Designing a minibinder for the Obg domain

The target is the Obg domain of the GTPase Obg from Rhodospirillum rubrum.

Target sequence: MKFLDQAKIFVKSGDGGNGCVAFRREKNIEFGGPDGGHGGRGADVIVEAVPNLNTLIDFRYQQHFKAARGRDGSGDNRTGKSGEATIIKVPVGTQIFEDDRKTLIADLSRPGQRVRLAKGGDGGFGNAHYKSSTNQAPRRADPGWPGQEIWVWLRLKLI

Starting binder: MSWSYKVSVTPEREDGKLSLIAKIDIEVEKPDGTVFTERVTRAKPLPPDASREELREGMMEYLREQIELAEALLEKLLEVAEAQ

Folding the sequences together gives this model.
Amino acid sequence: MKFLDQAKIFVKSGDGGNGCVAFRREKNIEFGGPDGGHGGRGADVIVEAVPNLNTLIDFRYQQHFKAARGRDGSGDNRTGKSGEATIIKVPVGTQIFEDDRKTLIADLSRPGQRVRLAKGGDGGFGNAHYKSSTNQAPRRADPGWPGQEIWVWLRLKLI
Amino acid sequence: MSWSYKVSVTPEREDGKLSLIAKIDIEVEKPDGTVFTERVTRAKPLPPDASREELREGMMEYLREQIELAEALLEKLLEVAEAQ
């Protein structure tokens, strides 16, 4: 069992960070204004083919991959930091199938080839984002959007 | 005398619980440069299964409530600053 050519894994991309709802007011400014920044984007899950692997054996020991969430927005119109992508390295010649083992998602046949397996969730809009040229105080901010969750099969093509 | 305040509301999920976190920062500055500040952090629990729309509405409502509180706190802080 030193060689494995099939593995099932779970991946979850990161959730988007929440938008901030904020309000600022100062002396001698007739109306206050929205001040909430945007949430950061959740991290993607990316699969990359690398030439220095020739088996899927590592996926027997780690079967769950979860990417980082984006950070929340804050006051002073500060956008939250986006999550860094999670890179899953596989041998060149790895195919990725849906949970049904039949529907091909990607065929990673070249070194360095990548596929985004799960997209990170969008960050939520802060209320400063909805500020308009008409000077209306925007009343909207959004929570972040969820990332994606999927089960996939990895198959290493035989020589 | 000059003054300003900021209010923010951000949702937080921790240990299966959903809460709204409000932060209020108030600053009053006298002409002589003396500064008075008030900082308040508050939390309001929400049902953990709240929909996105319920969460958005809750955040805006909680913000309005905290703005009212910030206005009251500002008035009191101005009285303190004037008494000195």
């Amino acid at each position: 069992m030193k060689f494995l050519d099939q593995a099932k894994i779970f991946v979850k991309s990161g959730d988007g960070g929440n938008g901030c709802v904020a309000f600022r007011r100062e002396k001698n400014i007739e109306f206050g204004g929205p001040d909430g920044g945007h949430g950061g984007r959740g991290a993607d899950v990316i699969v990359e083919a690398v030439p220095n692997l020739n088996t899927l054996i590592d996926f027997r020991y780690q079967q769950h991959f979860k990417a980082a969430r984006g950070r929340d927005g804050s006051g002073d119109n500060r956008t939250g930091k986006s999550g860094e992508a999670t890179i899953i390295k596989v041998p060149v010649g790895t195919q990725i199938f849906e949970d049904d083992r039949k529907t091909l998602i990607a065929d990673l046949s070249r070194p360095g080839q990548r596929v985004r397996l799960a997209k990170g969730g969008d960050g939520g809009f802060g209320n400063a984002h909805y500020k308009s040229s008409t000077n209306q105080a925007p009343r909207r901010a959004d929570p972040g959007w969820p990332g994606q969750e999927i089960w996939v099969w990895l198959r290493l093509k035989l020589i | 005398m000059s003054w300003s305040y900021k209010v923010s509301v951000t949702p937080e999920r921790e240990d299966g619980k959903l809460s709204l976190i409000a932060k209020i920062d108030i600053e009053v500055e006298k002409p002589d440069g003396t500064v008075f500040t008030e900082r308040v952090t508050r939390a309001k629990p929400l049902p953990p299964d709240a929909s996105r729309e319920e969460l958005r509405e809750g955040m805006m409502e909680y913000l309005r409530e905290q703005i009212e509180l910030a206005e009251a706190l500002l008035e009191k802080l101005l009285e303190v600053a004037e008494a000195q």

All structures and binding outcomes here are computer predictions, not measurements.

What does V9L/R52M do to the starting binder, our first reference? In the binder's first strand, V9 forms a backbone hydrogen bond with target V21, while R52, in its first helix, lies against target P143 and W145 and hydrogen-bonds to the backbone of that loop. Computed binding goes down. The model cannot place this mutant with confidence, so its contacts offer no explanation.

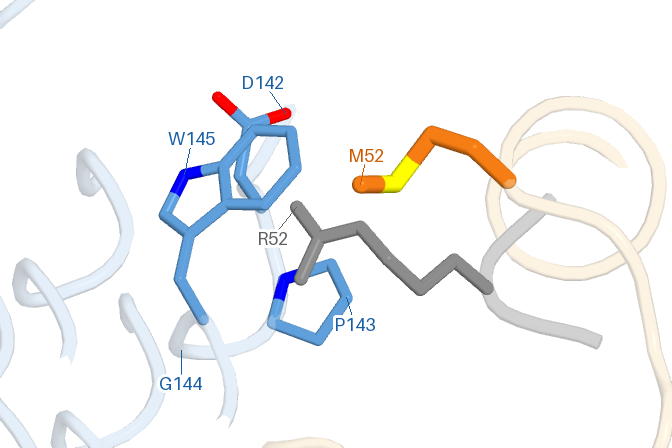
R52M beside target D142, P143, G144 and W145, with the old side chain gray, the new one orange and the target blue. Only one of the repeated predictions is pictured each time, with dashes for its possible hydrogen bonds; some don't hold up in repeat predictions, and the text doesn't count them.

How does K6E/R64E compare? Binder K6 rests on target R24 and forms a salt bridge with D76; helix residue R64 has no lasting contact. The modelled interaction gets stronger, and this mutant becomes the reference. E6 hydrogen-bonds to the backbone of target D76, though it sits near the like charge of D35, and E64 forms a salt bridge with target R139. Putting an acid near that arginine plausibly helps, but the mutations are not tested separately.

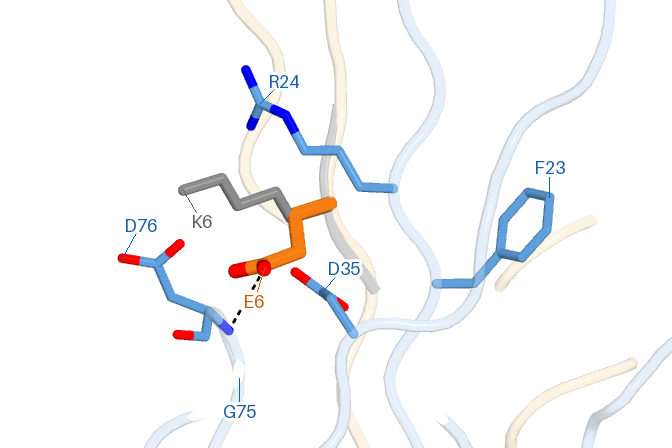
K6E with target F23, R24, D35, G75 and D76.

What about M59K/E64S? Helix residue M59 lies against target V21, and E64 pairs with target R139. The mutant comes out behind in the prediction and is dropped. The binder sits differently, with K59 hydrogen-bonded to target N18 and S64 out of steady contact. Losing the ion pair or bringing a charge to a nonpolar spot could each be responsible.

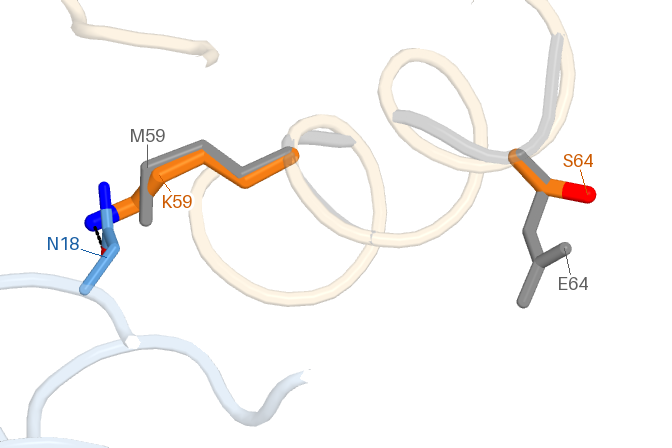
M59K/E64S near target N18, with the old binder laid onto the new pose.

What happens with L63F alone? This helix leucine touches target V21 and R139. The mutation is predicted to be advantageous and joins the reference. F63 keeps those neighbors and also reaches target A22 and F23, although binder Y5 loses touch with F23. The broad ring probably covers this nonpolar face of the target strand better than leucine does.

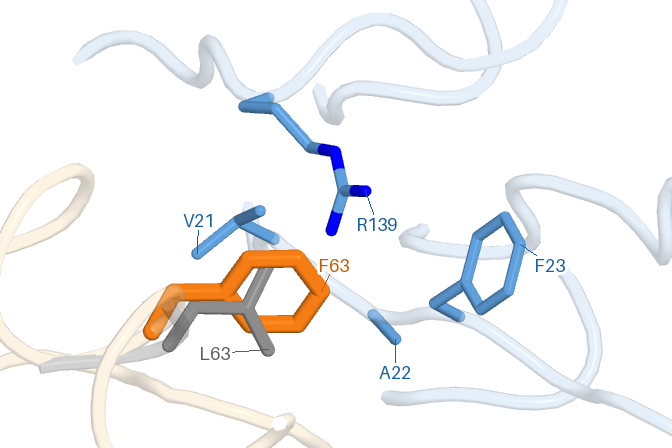
L63F with target V21, A22, F23 and R139.

Where does E6K/M60D lead? E6 contacts target R24 and the D76 backbone, and helix residue M60 leans on target R139. Computed binding falls sharply, so the reference stays. K6 holds only the R24 contact, and D60 merely grazes target R139 and R140. Aspartate may be too short to replace methionine here despite its complementary charge, though the lysine could also contribute.

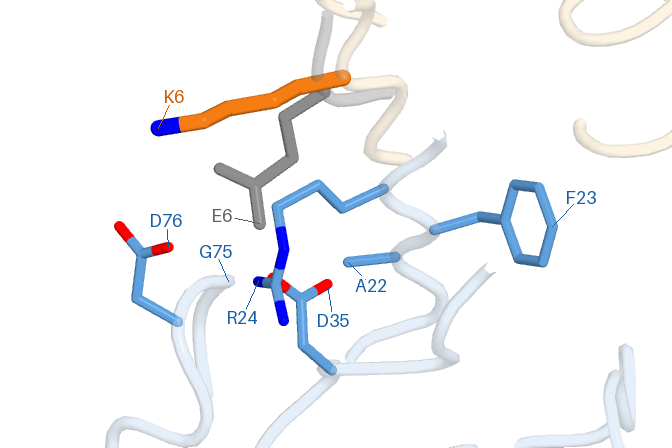
E6K with target A22, F23, R24, D35, G75 and D76.

And R52W/F63L? R52 hydrogen-bonds to the target P143 backbone and lies against P143 and W145, while F63 spans target V21 to F23 and R139. By the model, this mutant is much less likely to bind. W52 touches target D142 and P143 but gives up the hydrogen bond and W145, and L63 retains only V21. Undoing the phenylalanine probably explains part of the loss, and the tryptophan may add to it.

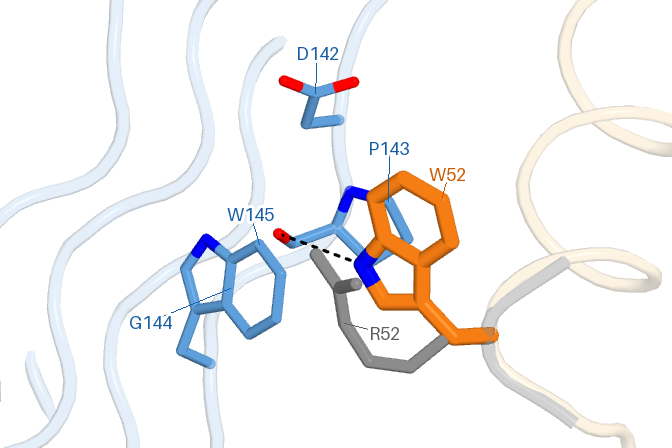
R52W with target D142, P143, G144 and W145.

What follows from M59I/I67V? In the reference, M59 just brushes target G19, V21 and A141, and I67, farther along the helix, rests on target F23. The modelled interaction gets much weaker. I59 settles against target V21, while V67 no longer reaches F23. That lost contact is one candidate cause; another is that isoleucine, branched close to the backbone, fits less easily than flexible methionine.

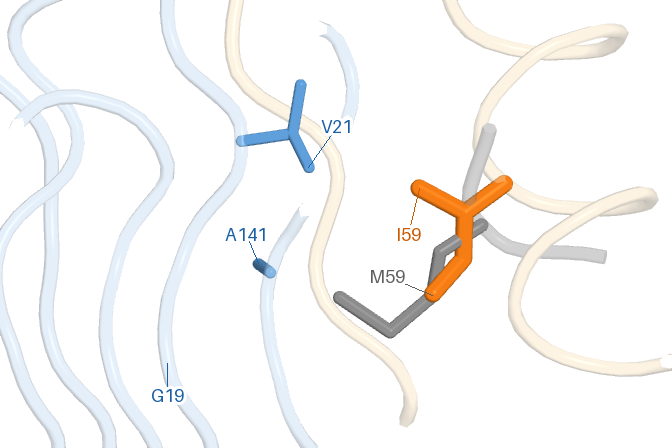
M59I with target G19, V21 and A141.

How does V7P/I67T fare? Both residues meet target F23, V7 through a backbone hydrogen bond and I67 through its side chain. The pair is predicted to be tolerated, with no real gain, and is not kept. P7 preserves the bond, presumably through its carbonyl, since proline has no amide hydrogen. T67 loses contact, and the salt bridge from binder E71 to target R25 goes too. Both seem dispensable here, which casts suspicion on M59I in the previous mutant.

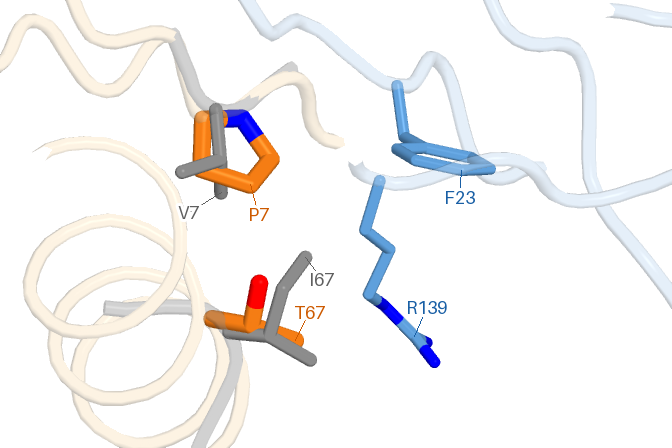
V7P/I67T with target F23 and R139.

What do we get from Y5R/E6Q? Y5 pairs its backbone with target R25 and lies along that side chain, and E6 contacts target R24 and D76. Computed binding goes down. R5 turns to target E30, Q6 makes only glancing contacts, and binder I67 and E71 lose their partners. The strand pairing appears to loosen, perhaps because an arginine is unwelcome beside the target's own R25.

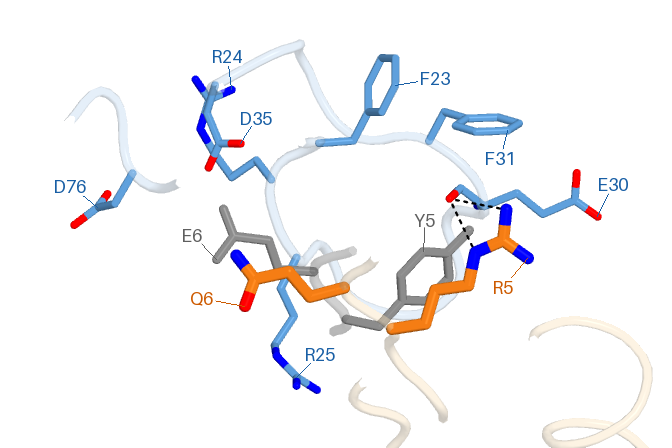
Y5R/E6Q with target F23, R24, R25, E30, F31, D35 and D76.

What is the effect of E6R/M59H? E6 sits among target R24, D35 and D76, and M59 lightly touches target G19, V21 and A141. The prediction comes out about level, leaving the reference in place. R6 forms salt bridges with target D35 and D76 but approaches the positive R24, and H59 lies against target C20 and V21. With both charges around position 6, attraction and repulsion may offset each other.

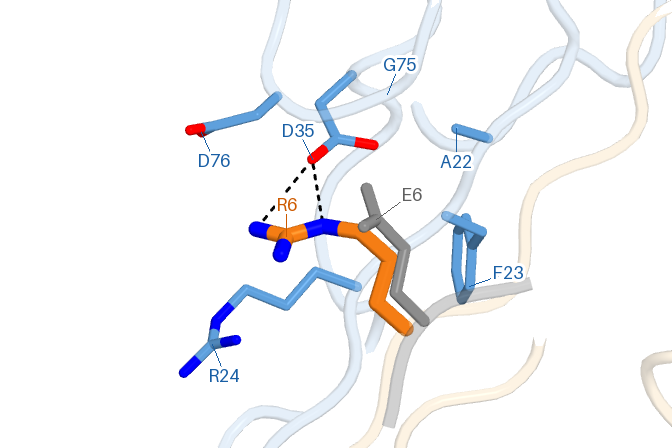
E6R with target A22, F23, R24, D35, G75 and D76.

What about R56F on its own? This helix arginine lies on target P143 and pairs with D142, close to the like charge of R140. The mutation is predicted to be severely damaging. F56 touches target R140 and A141 instead of D142 and P143. The charged loop seems to suit a long, flexible, polar side chain better than a rigid ring, even at the price of some repulsion.

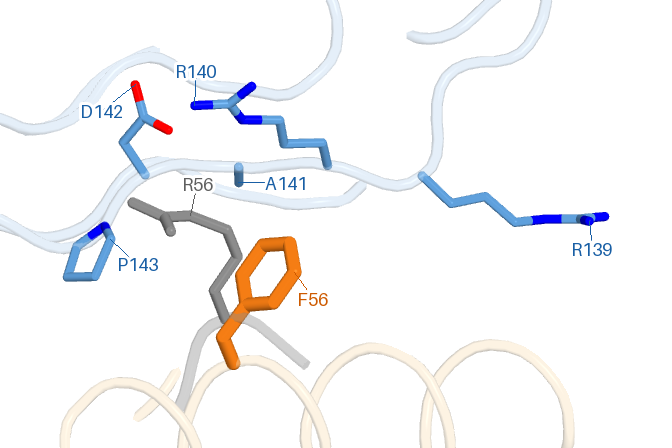
R56F with target R139, R140, A141, D142 and P143.

How does R52H/M60Q compare? R52 holds target P143 and W145, with a hydrogen bond to the P143 backbone, and M60 leans on target R139. This mutant comes out ahead in the prediction and is the new reference. H52 and Q60 keep the same partners, so the contacts do not explain the gain. Possibly it helps to shed a positive charge near an arginine-bearing loop, or to offer R139 a polar neighbor.

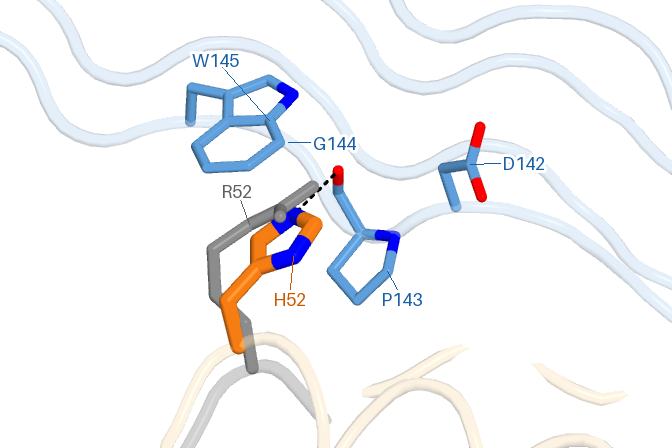
R52H with target D142, P143, G144 and W145.

What happens with V9A/R56A? V9 both touches target V21 and bonds to its backbone, and R56 now lies along target R140 and P143. The modelled interaction gets weaker. A9 keeps only the backbone bond, and A56 only P143. Each side chain covers less of the target, so the cost may be shared.

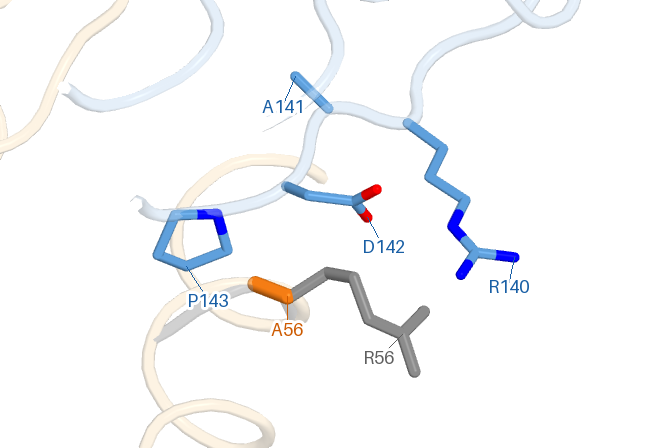
R56A with target R140, A141, D142 and P143.

And Y5G? The tyrosine still rests on target R25 and pairs with its backbone. Computed binding drops steeply. G5 preserves the backbone bond but not the side-chain contact, and binder M1, W3 and S4 lose contacts with target E26 and K27. Glycine is flexible and forms strands poorly, so this end of the binder probably frays.

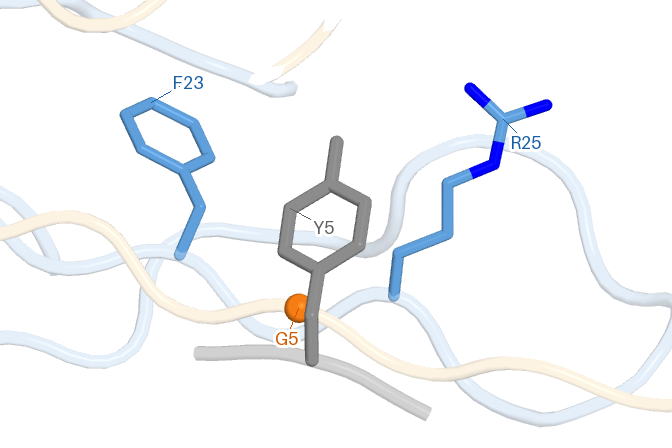
Y5G with target F23 and R25.

Where does H52S/E64D take us? H52 meets target P143 and W145, while E64 only skims target R139 in this reference. The mutant falls far behind in the prediction. S52 has no steady partner, and binder V9, T10 and L55 lose side-chain contacts as well. D64 does form a salt bridge with target R139, suggesting that an ion pair cannot make up for losing hold of the loop.

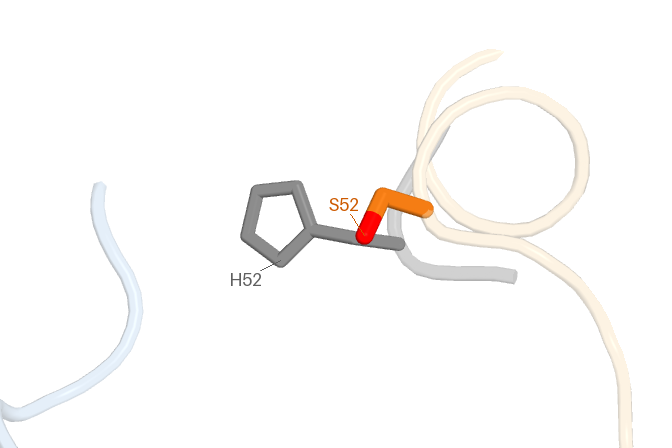
H52S, with the old binder laid onto the new pose and no target residue close enough to be drawn.

What does R56G/E71Q do? R56 runs along target R140 and P143, and E71, late in the helix, forms a salt bridge with target R25. By the model, the mutant is less likely to bind. G56 hardly reaches target A141 and P143, and Q71 has no stable contact. Since the E71 bridge was lost earlier without penalty, glycine is the likelier cause, removing a side chain and perhaps unsettling the helix.

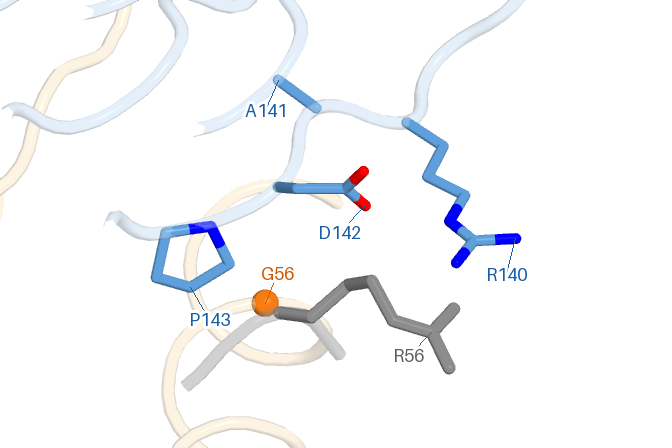
R56G with target R140, A141, D142 and P143.

What does E6R do by itself? The glutamate now simply sits near the like charge of target D35. Computed binding is essentially unchanged, and E6 stays. R6 again pairs with target D35 and D76 while nearing R24. Either charge seems acceptable here, which hints that R64E supplied the earlier gain and M60D the earlier loss.

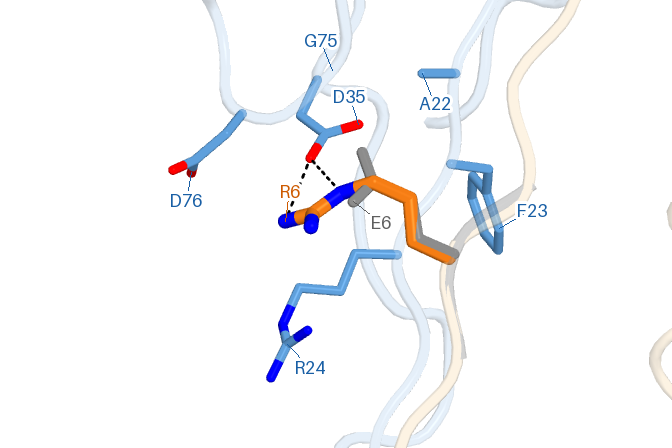
E6R with target A22, F23, R24, D35, G75 and D76.

How does S8D/E64S fare? Strand residue S8 touches target A22, and E64 skims target R139. The pair is predicted to be highly damaging. The binder shifts to another pose, with D8 against the like charge of target D72 and S64 out of contact. Repulsion is a plausible cause, but both mutants carrying E64S change pose, so the glutamate may matter more than its light contact suggests.

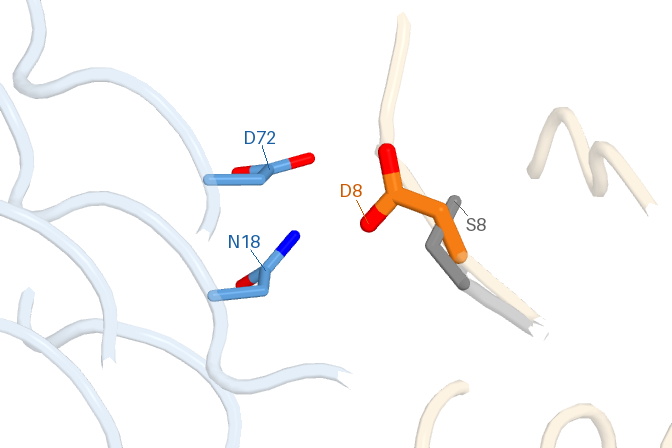
S8D near target N18 and D72, with the old binder laid onto the new pose.

The best design overall carries K6E/R52H/M60Q/L63F/R64E. Its modelled interface is confident, and its predicted binding is far stronger than that of the start.

Final binder: MSWSYEVSVTPEREDGKLSLIAKIDIEVEKPDGTVFTERVTRAKPLPPDASHEELREGMQEYFEEQIELAEALLEKLLEVAEAQ

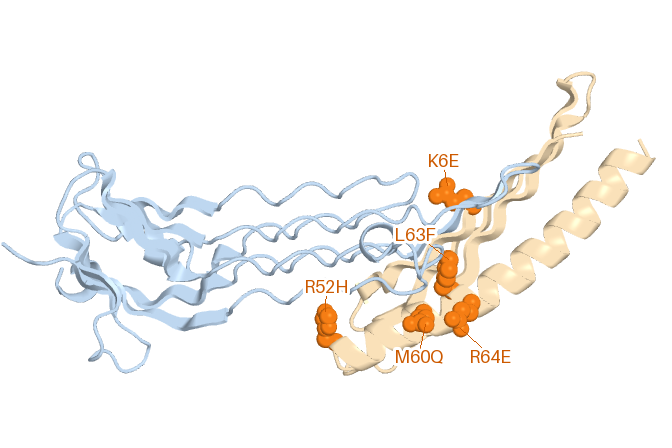
The final complex, with the target pale blue, the binder pale orange and the side chains that differ from the start as orange spheres.

What, then, does this target want? The predictions favor a binder strand that pairs through positions 3, 5, 7 and 9 with target K27, R25, F23 and V21, with tyrosine at 5 covering R25. On the helix, they favor phenylalanine at 63 over target V21 to F23, and arginine at 56 along the R140 to P143 loop. With less certainty, because these were changed in pairs, they favor histidine at 52 against target P143 and W145, and glutamine at 60 and glutamate at 64 beside target R139. Position 6 accepts either charge, and the contacts at 67 and 71 appear less important.

The predictions argue against glycine at 5 and phenylalanine at 56. Paired mutations also caution against very small residues at 52 and 56, tryptophan at 52, lysine or isoleucine at 59, aspartate at 8 or 60, and serine at 64.